The target was a toxin from Novosphingobium. The site lay mainly along a helical stretch running from R8 to W25, with the residues just beyond it and a separate patch around H86, K88 and Q89.

Target sequence: MRVLEFSRAAVADLARIWRYSSANWGAQQADCYARELRYACRQLADGRKIGRMTIAQDGMFKLRSGAHMIYYRMTTKQVTVIRVLHAKQDVDRHL

Starting antibody Fv: VH: QVQLQQSGAELVRPGTSVKISCKASGYSFSRYFMGWVKQRPGHGLEWIGDILPSVGTANYNEKFKGKATLTADTSSSTAYMQLSSLTSEDSAVYFCATTRNRNSYWGQGTTLTVSS VL: DIQMTQSSSSFSVSLGDRTTITCKASEDILDALAWFQQKPGNAPRLLISGASHLATGVPSRFSGSGSGKDYTLSITSLQTEDVATYYCQQNLFSLFTFGGGTKLEIK

Predicted complex (target, then binder):
């Protein structure tokens, strides 16, 4: 089982997702969605899910969760979530 | 109850800098973005940027990069905006604002006048 | 950046009338749209979030509709306290933008 870590940018991404979700659809729905995103990250660290290699950068993987894409790097000991971006965002401008 | 209290009006000379404060109470300051908005007389609202106090990460409207610097002090629950190299175009009312759970909370505004 | 356009800068309307204010986004904003009311000397007040959700304490004569790029704020039975400037705002992603504002006046 790998250690799960989040970059500073990923922490801000998750907080931003919660902000617009709660502003537009309410805190209860935003909390539920945020838990789904965090659970998907845990599944990557536990080896229960494996993302696809992204063409944007070497060694970067991605996994779809809801309306968002989780971008991460992986070693034998660790999963590091680099960004969590909306699926409609331009990946090259934000990675 | 959520309250955002901004520092008072400023009258400053061109070419100087100013730092406007926004003291928050009634919620967990460090966990929510604090945003900043500019309003010039007879003009609309412009989003300057925001900051997440727990991480210290700021995001800026491209138009305000190099003009505005956003910081936060979690120990005092206070957000700051520094405006540099002031010109008459920076004369405006500036608001801090935060959004929680389909509600929006705004400071009272800080009037900045840049006069030679 | 996502541009927000309010085509009318002002309207003159009669008390008790229905009026609408439109807002157009340069791209699909996925209903991440808010409407604000601002009176002179005051901070903006949230009226509508998520394109159609009425904020707490806002009278039911206000409503929001639309999707994609095209959004509308409606005020039925206009009251004197509704004289203000109204702004739309997109709040999708990390960079927010406001429309230019629409001022409502009483005939």
């Amino acid at each position: 089982m790998r250690v799960l870590e989040f970059s500073r940018a990923a922490v801000a991404d998750l907080a931003r997702i919660w902000r617009y979700s709660s502003a537009n659809w309410g805190a209860q729905q935003a909390d539920c969605y945020a838990r789904e995103l965090r659970y998907a990250c845990r599944q990557l660290a536990d080896g229960r899910k494996i993302g696809r290699m992204t063409i944007a950068q070497d060694g970067m993987f991605k996994l779809r969760s809801g309306a968002h894409m989780i971008y991460y790097r992986m070693t034998t000991k660790q999963v590091t979530v680099i960004r969590v971006l909306h699926a409609k965002q331009d990946v090259d401008r934000h990675l | 109850q959520v309250q955002l209290q901004q520092s008072g009006a400023e009258l400053v000379r061109p070419g100087t800098s100013v730092k406007i404060s926004c003291k928050a109470s009634g919620y967990s300051f460090s966990r929510y973005f604090m945003g900043w908005v500019k309003q010039r007389p007879g003009h609309g609202l412009e989003w300057i940027g925001d900051i997440l106090p727990s991480v210290g990460t700021a995001n800026y409207n491209e138009k305000f990069k190099g003009k505005a610097t956003l910081t936060a002090d979690t120990s005092s629950s206070t957000a700051y905006m520094q405006l540099s190299s002031l010109t008459s175009e920076d004369s405006a009312v500036y608001f801090c604002a935060t959004t929680r759970n389909r509600n929006s909370y705004w400071g009272q505004g800080t009037t900045l006048t840049v006069s030679s | 950046d996502i541009q927000m356009t309010q085509s009318s800068s002002s309207f003159s309307v009669s008390l008790g009338d229905r009026t609408t204010i439109t807002c157009k986004a340069s791209e699909d904003i996925l209903d991440a749209l808010a409407w604000f009311q601002q009176k002179p000397g005051n901070a903006p007040r949230l009226l509508i979030s998520g394109a159609s959700h009425l904020a707490t304490g806002v009278p039911s004569r206000f409503s929001g509709s639309g999707s994609g790029k095209d959004y509308t704020l409606s005020i039925t039975s206009l009251q004197t306290e509704d004289v203000a400037t109204y702004y739309c705002q997109q709040n999708l992603f990390s960079l927010f933008t406001f429309g230019g504002g629409t001022k409502l006046e009483i005939k």

Numbering is sequential along each chain. Antibody residues are marked heavy or light, and all others belong to the target. Every structure and effect described here was computed by modelling the interface, not measured.

At the start, heavy F33 lay across A15, R16 and R19, heavy D50 formed a salt bridge with R19, and CDR-H3 met the end of the helix. The light chain hydrogen-bonded to N24 and reached the separate patch. Each step was built on, and compared with, the best design so far.

The first step, light G50N in CDR-L2, was predicted to destabilize the complex. The glycine had hydrogen-bonded to N24 through its backbone, and the mutant could not be placed reliably. Glycine lets a backbone come very close to its partner, so there may have been no room for a side chain.

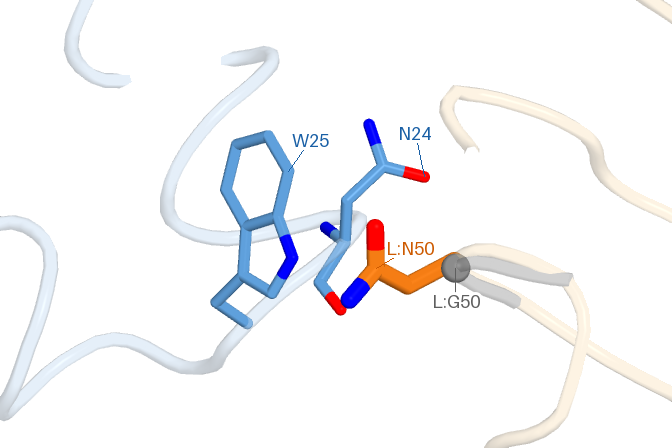
Light G50N, overlaid on the earlier pose near N24 and W25, with the old side chain gray, the new one orange and target residues blue. These views use one predicted model apiece and draw its polar contacts as dashes; the text counts only contacts that most of the models share.

Light S49H, G50Q and F93Y together were also predicted to destabilize the complex. Light S49, a framework residue, had hydrogen-bonded to the A23 backbone, and light F93 in CDR-L3 had rested against H86 and Q89. The new pose was uncertain. Enlarging adjacent residues beside the helix may have crowded it, though the tyrosine's added hydroxyl could also have mattered.

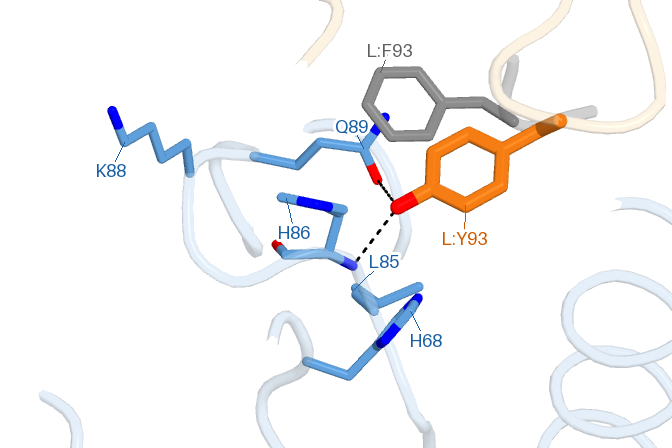
Light F93Y near H86, K88 and Q89.

Combining heavy F33D and L52I with light G50H gave a predicted destabilization. Aspartate might have paired with R16 or R19, but it removed the broad CDR-H1 ring that had covered them and A15. Heavy L52 in CDR-H2 had touched A12 and A15, and light G50 again gained a side chain. With no dependable pose, these effects could not be separated.

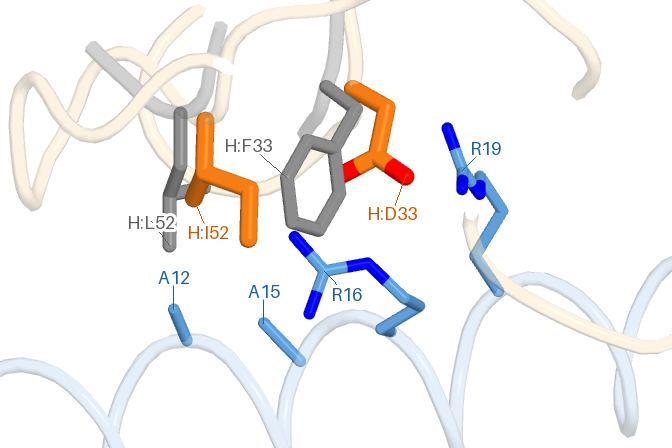
Heavy F33D and L52I, overlaid on the earlier pose beside A12, A15, R16 and R19.

Heavy N101R with light N91G and F96R was predicted to make the complex less stable. Heavy N101 had hydrogen-bonded to the A27 backbone, light N91 had done so to N24, and light F96 had leaned on R19. The mutant's placement was unclear, but glycine cannot make a side-chain hydrogen bond, and an arginine beside R19 would be expected to repel it.

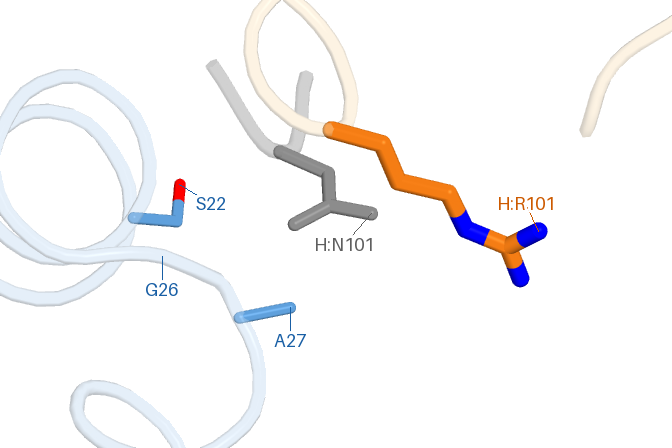
Heavy N101R, overlaid on the earlier pose beside S22, G26 and A27.

Destabilization was likewise predicted for heavy L52I with light F96Q, which left the binding mode unresolved. Isoleucine branches closer to the backbone than leucine and may have fitted A12 and A15 less well. Glutamine, like the arginine tried before it, lacked the aromatic face that light F96 had offered R19.

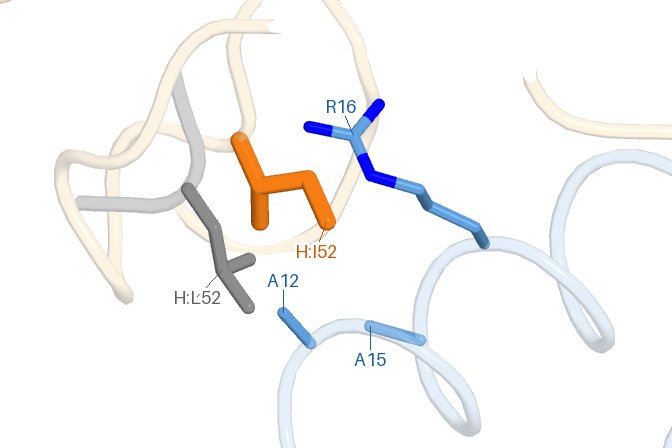
Heavy L52I near A12, A15 and R16.

Next came heavy F33G and N59F, predicted to destabilize the complex. Heavy N59 in CDR-H2 had only grazed R16, whereas heavy F33 had spanned A15, R16 and R19. No trustworthy pose emerged. A ring added at the edge probably could not replace one removed from the centre.

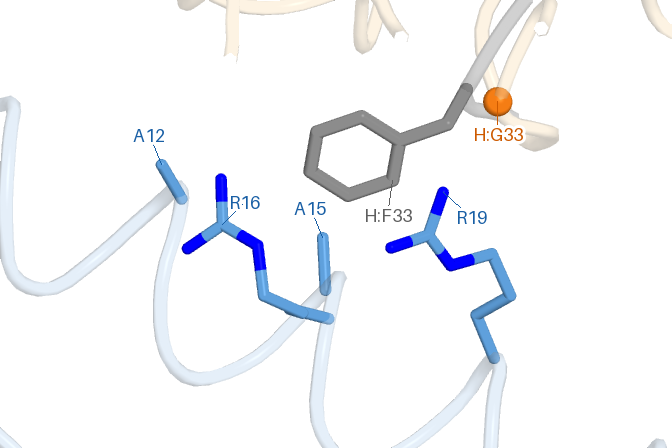
Heavy F33G, overlaid on the earlier pose beside A12, A15, R16 and R19.

Heavy V55I, R100F and N101D were predicted to stabilize the complex, and all were carried forward. In CDR-H3, heavy R100 had made no lasting contact, but phenylalanine settled against W18, a natural partner for an aromatic ring. Heavy D101 kept the contacts with A27 and added backbone hydrogen bonding to S22, while heavy R102 drew against N24. In CDR-H2, heavy I55 kept its backbone hydrogen bond to R8 and covered V11 and A12, as heavy L52 let go of A12. Any of these mutations could have contributed.

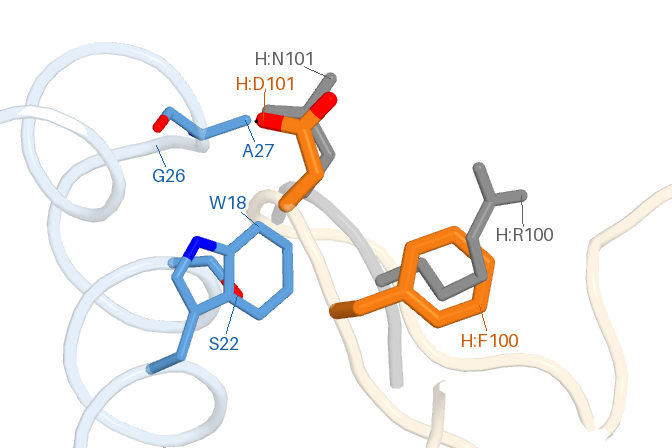
Heavy N101D and R100F with W18, S22, G26 and A27.

Heavy T99W and D101S with light F93Y brought a large predicted destabilization and no reliable pose. Heavy T99 had sat against little A23, where tryptophan was probably too bulky. Serine may have been too short to hold heavy D101's arrangement with S22 and A27, and the ring facing H86 and Q89 again gained a hydroxyl.

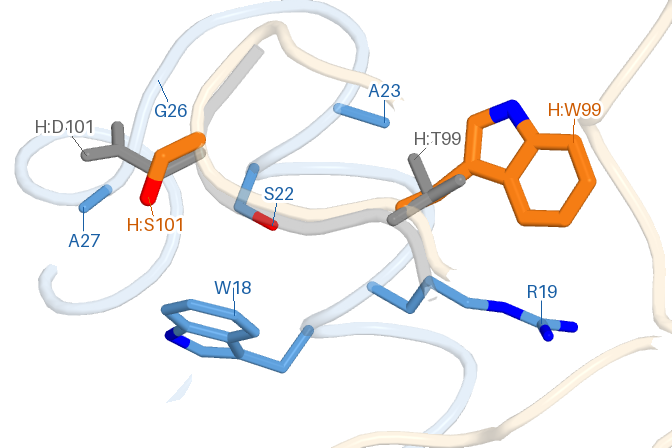
Heavy D101S and T99W near W18, R19, S22, A23 and A27.

The complex was predicted to be far less stable with heavy I55F and T99E plus light D28Q. Its geometry was uncertain, but each mutation carried a plausible cost. Phenylalanine might have overfilled the space by V11 and A12, glutamate put a charge against the methyl group of A23, and neutral glutamine could not keep light D28's salt bridge from CDR-L1 to K88.

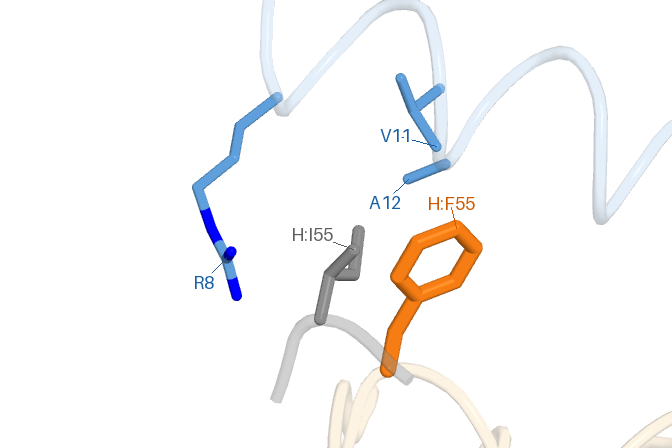
Heavy I55F near R8, V11 and A12.

Light S94E, alone in CDR-L3, was predicted to stabilize the complex and was kept. Serine had simply touched R16. Glutamate retained that contact and reached far enough to hydrogen-bond to the target's H94, while light A32 came against Y20. Here the gain belonged to one mutation, probably through its longer reach and a negative charge suited to an arginine-rich surface.

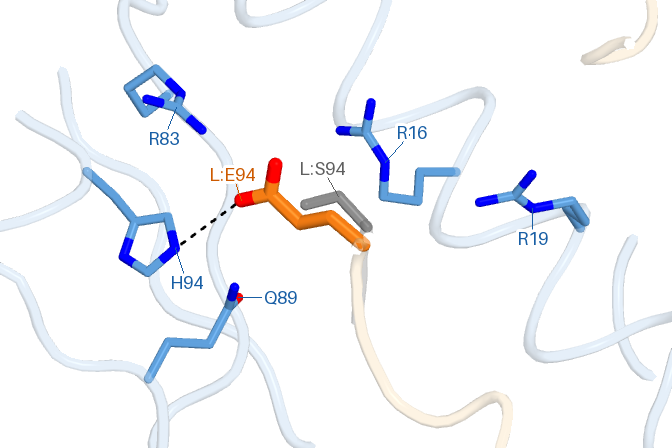
Light S94E among the target's R16, R19, R83, Q89 and H94.

Heavy L52V and D101E with light N91R were predicted to destabilize the complex sharply, and the antibody could not be positioned with confidence. Valine shortened the side chain touching A15. Glutamate preserved heavy D101's charge but may have overreached the A27 backbone, and arginine was much longer than the asparagine that had bonded to N24.

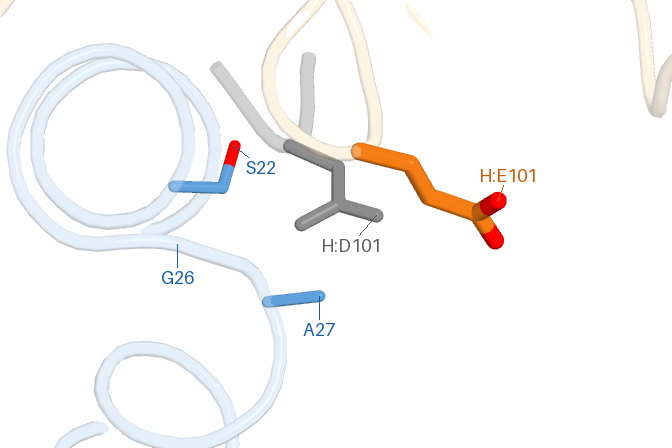
Heavy D101E, overlaid on the earlier pose beside S22, G26 and A27.

For heavy I55V with light L92M and F93I, the prediction was a strong destabilization. The return to valine trimmed a side chain touching R8, V11 and A12. In CDR-L3, flexible methionine replaced the leucine against Y20, and isoleucine removed the ring against H86 and Q89. The pose was unresolved, but the result suggested that hydrophobic character alone was not enough without matching shape.

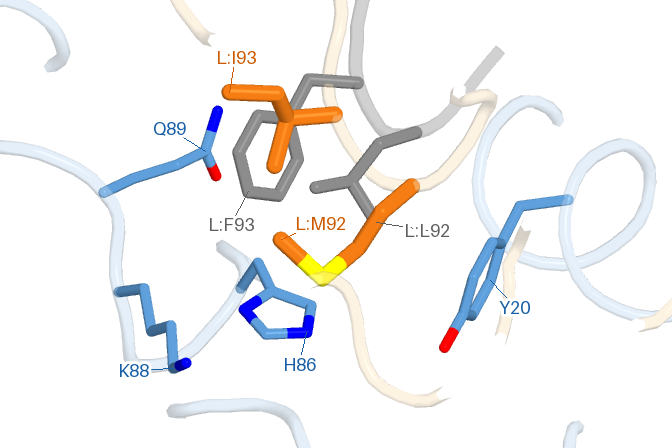
Light F93I and L92M near Y20, H86, K88 and Q89.

Heavy Y32V and D101S together with light G50Y were predicted to destabilize the complex greatly. Heavy Y32 in CDR-H1 had lain against W18, heavy D101 had held S22 and A27, and light G50 had bonded to N24. No clear pose showed which change mattered, although every side chain tried at light position 50 had come with a predicted loss.

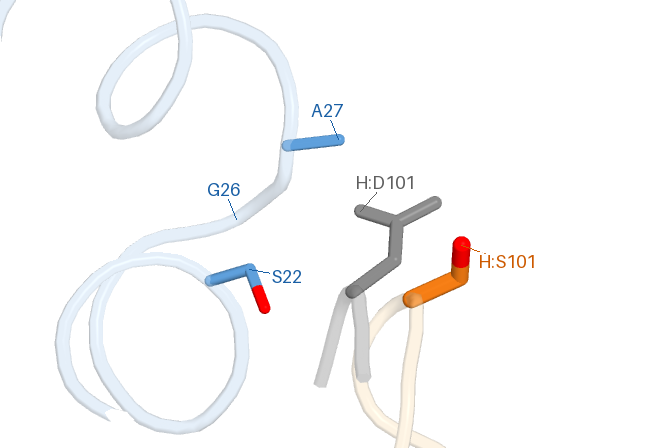
Heavy D101S, overlaid on the earlier pose beside S22, G26 and A27.

With heavy T57E and S104Y, the complex was predicted to become more stable, and both joined the best design so far. Heavy T57 in CDR-H2 had by then only brushed R8 and A12. Glutamate formed a salt bridge with R8 and lay against A12, while heavy T99 shifted from A23 to R19. Heavy position 104 in CDR-H3 had no persistent contact before or after. The charge pair was the more obvious explanation, but it was not tested alone.

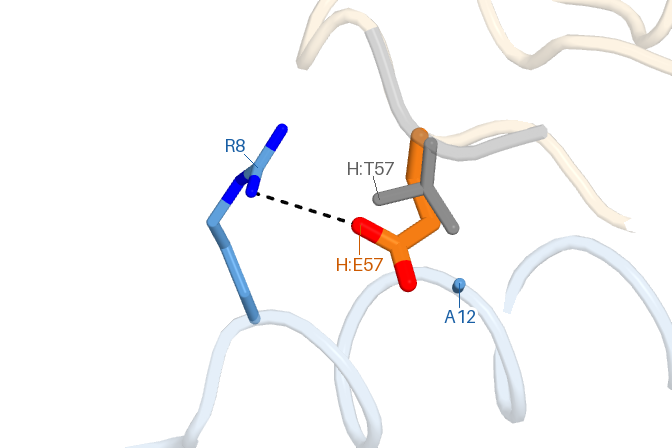
Heavy T57E with R8 and A12.

A large destabilization was predicted for light S49D, N91E and L92G. Light S49 was now only just in reach of A23, light N91 still bonded to N24, and light L92 rested on Y20. The new placement was unreliable. Glycine removed the side chain against Y20, and the new acids may have been buried without positive partners.

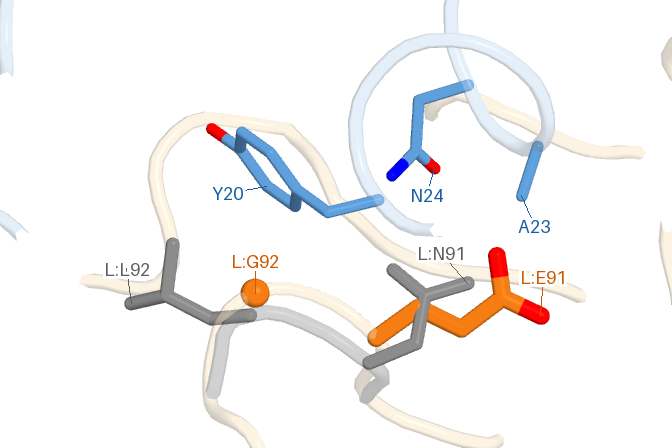
Light N91E and L92G, overlaid on the earlier pose beside Y20, A23 and N24.

Heavy P53F in CDR-H2 was predicted to destabilize the complex severely. Neither proline nor phenylalanine consistently touched the target, yet the interface rearranged. Heavy Y32 lost W18, and heavy F33 lost A15 and R16. Heavy R31 gained contact with W18 and a salt bridge to the target's D31, and heavy D50 paired with R16, but these evidently did not compensate. The rigid proline probably helped shape the loop and position its neighbours.

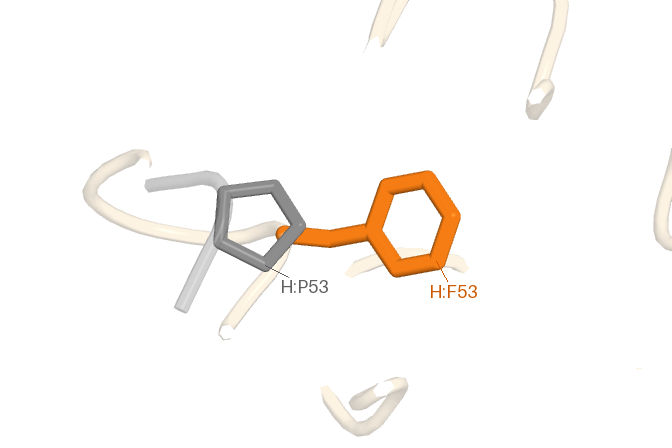
Heavy P53F, with no target residue close enough to be drawn.

Heavy R31N, Y32Q and T99V were predicted to stabilize the complex and were retained. Valine, shaped like threonine but nonpolar, touched both R19 and A23, where threonine had lately reached only R19. Heavy position 31 made no regular contact either way, and heavy Q32 only skimmed W18, which heavy F100 still covered. The better fit of valine may have helped, but the contacts did not explain any benefit from the CDR-H1 mutations.

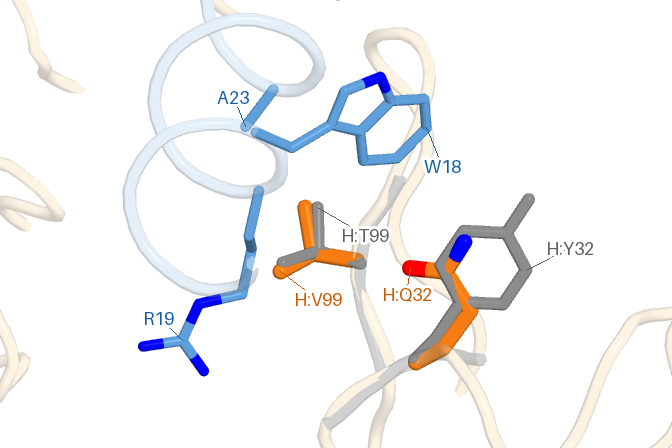
Heavy T99V and Y32Q near W18, R19 and A23.

That design was the best overall, with a confidently modelled interface and a complex predicted to be far more stable than at the start. It carried heavy R31N, Y32Q, V55I, T57E, T99V, R100F, N101D and S104Y, plus light S94E.

Final design: VH: QVQLQQSGAELVRPGTSVKISCKASGYSFSNQFMGWVKQRPGHGLEWIGDILPSIGEANYNEKFKGKATLTADTSSSTAYMQLSSLTSEDSAVYFCATVFDRNYYWGQGTTLTVSS VL: DIQMTQSSSSFSVSLGDRTTITCKASEDILDALAWFQQKPGNAPRLLISGASHLATGVPSRFSGSGSGKDYTLSITSLQTEDVATYYCQQNLFELFTFGGGTKLEIK

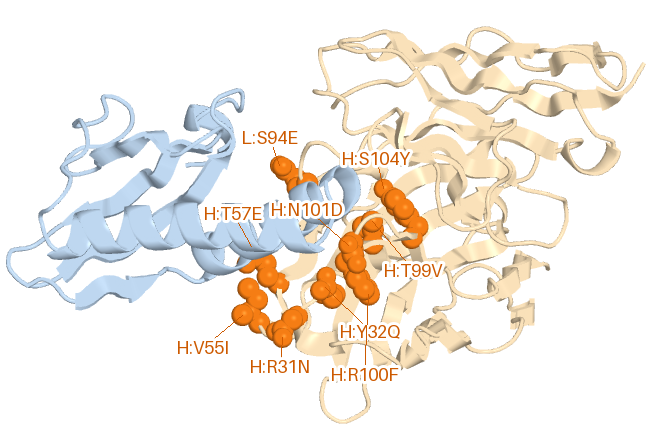
The whole final complex, with the target pale blue, the antibody pale orange and side chains that differ from the start as orange spheres.

For this target, the predictions favored closely fitted nonpolar side chains along the helix: heavy I55 at V11 and A12, heavy L52 at A15, heavy V99 at R19 and A23, and light L92 at Y20. They favored aromatic rings at heavy F33 over A15, R16 and R19, heavy F100 against W18, light F96 against R19, and light F93 against H86 and Q89.

Acids suited particular partners: heavy D50 for R19, light D28 for K88, and light E94 for R16 and the target's H94. Heavy E57 also came with a predicted gain, although its salt bridge to R8 was not among the final model's contacts. At the helix end, heavy D101, heavy R102 and light N91 supplied hydrogen bonds between S22 and A27.

The clearest mutations to avoid, each tested alone, were light G50N and heavy P53F. With less certainty, because they came in groups, the predictions also disfavored removing the rings at heavy F33 or light F93 and F96, placing bulk or charge at heavy position 99, resizing heavy D101, and replacing light N91.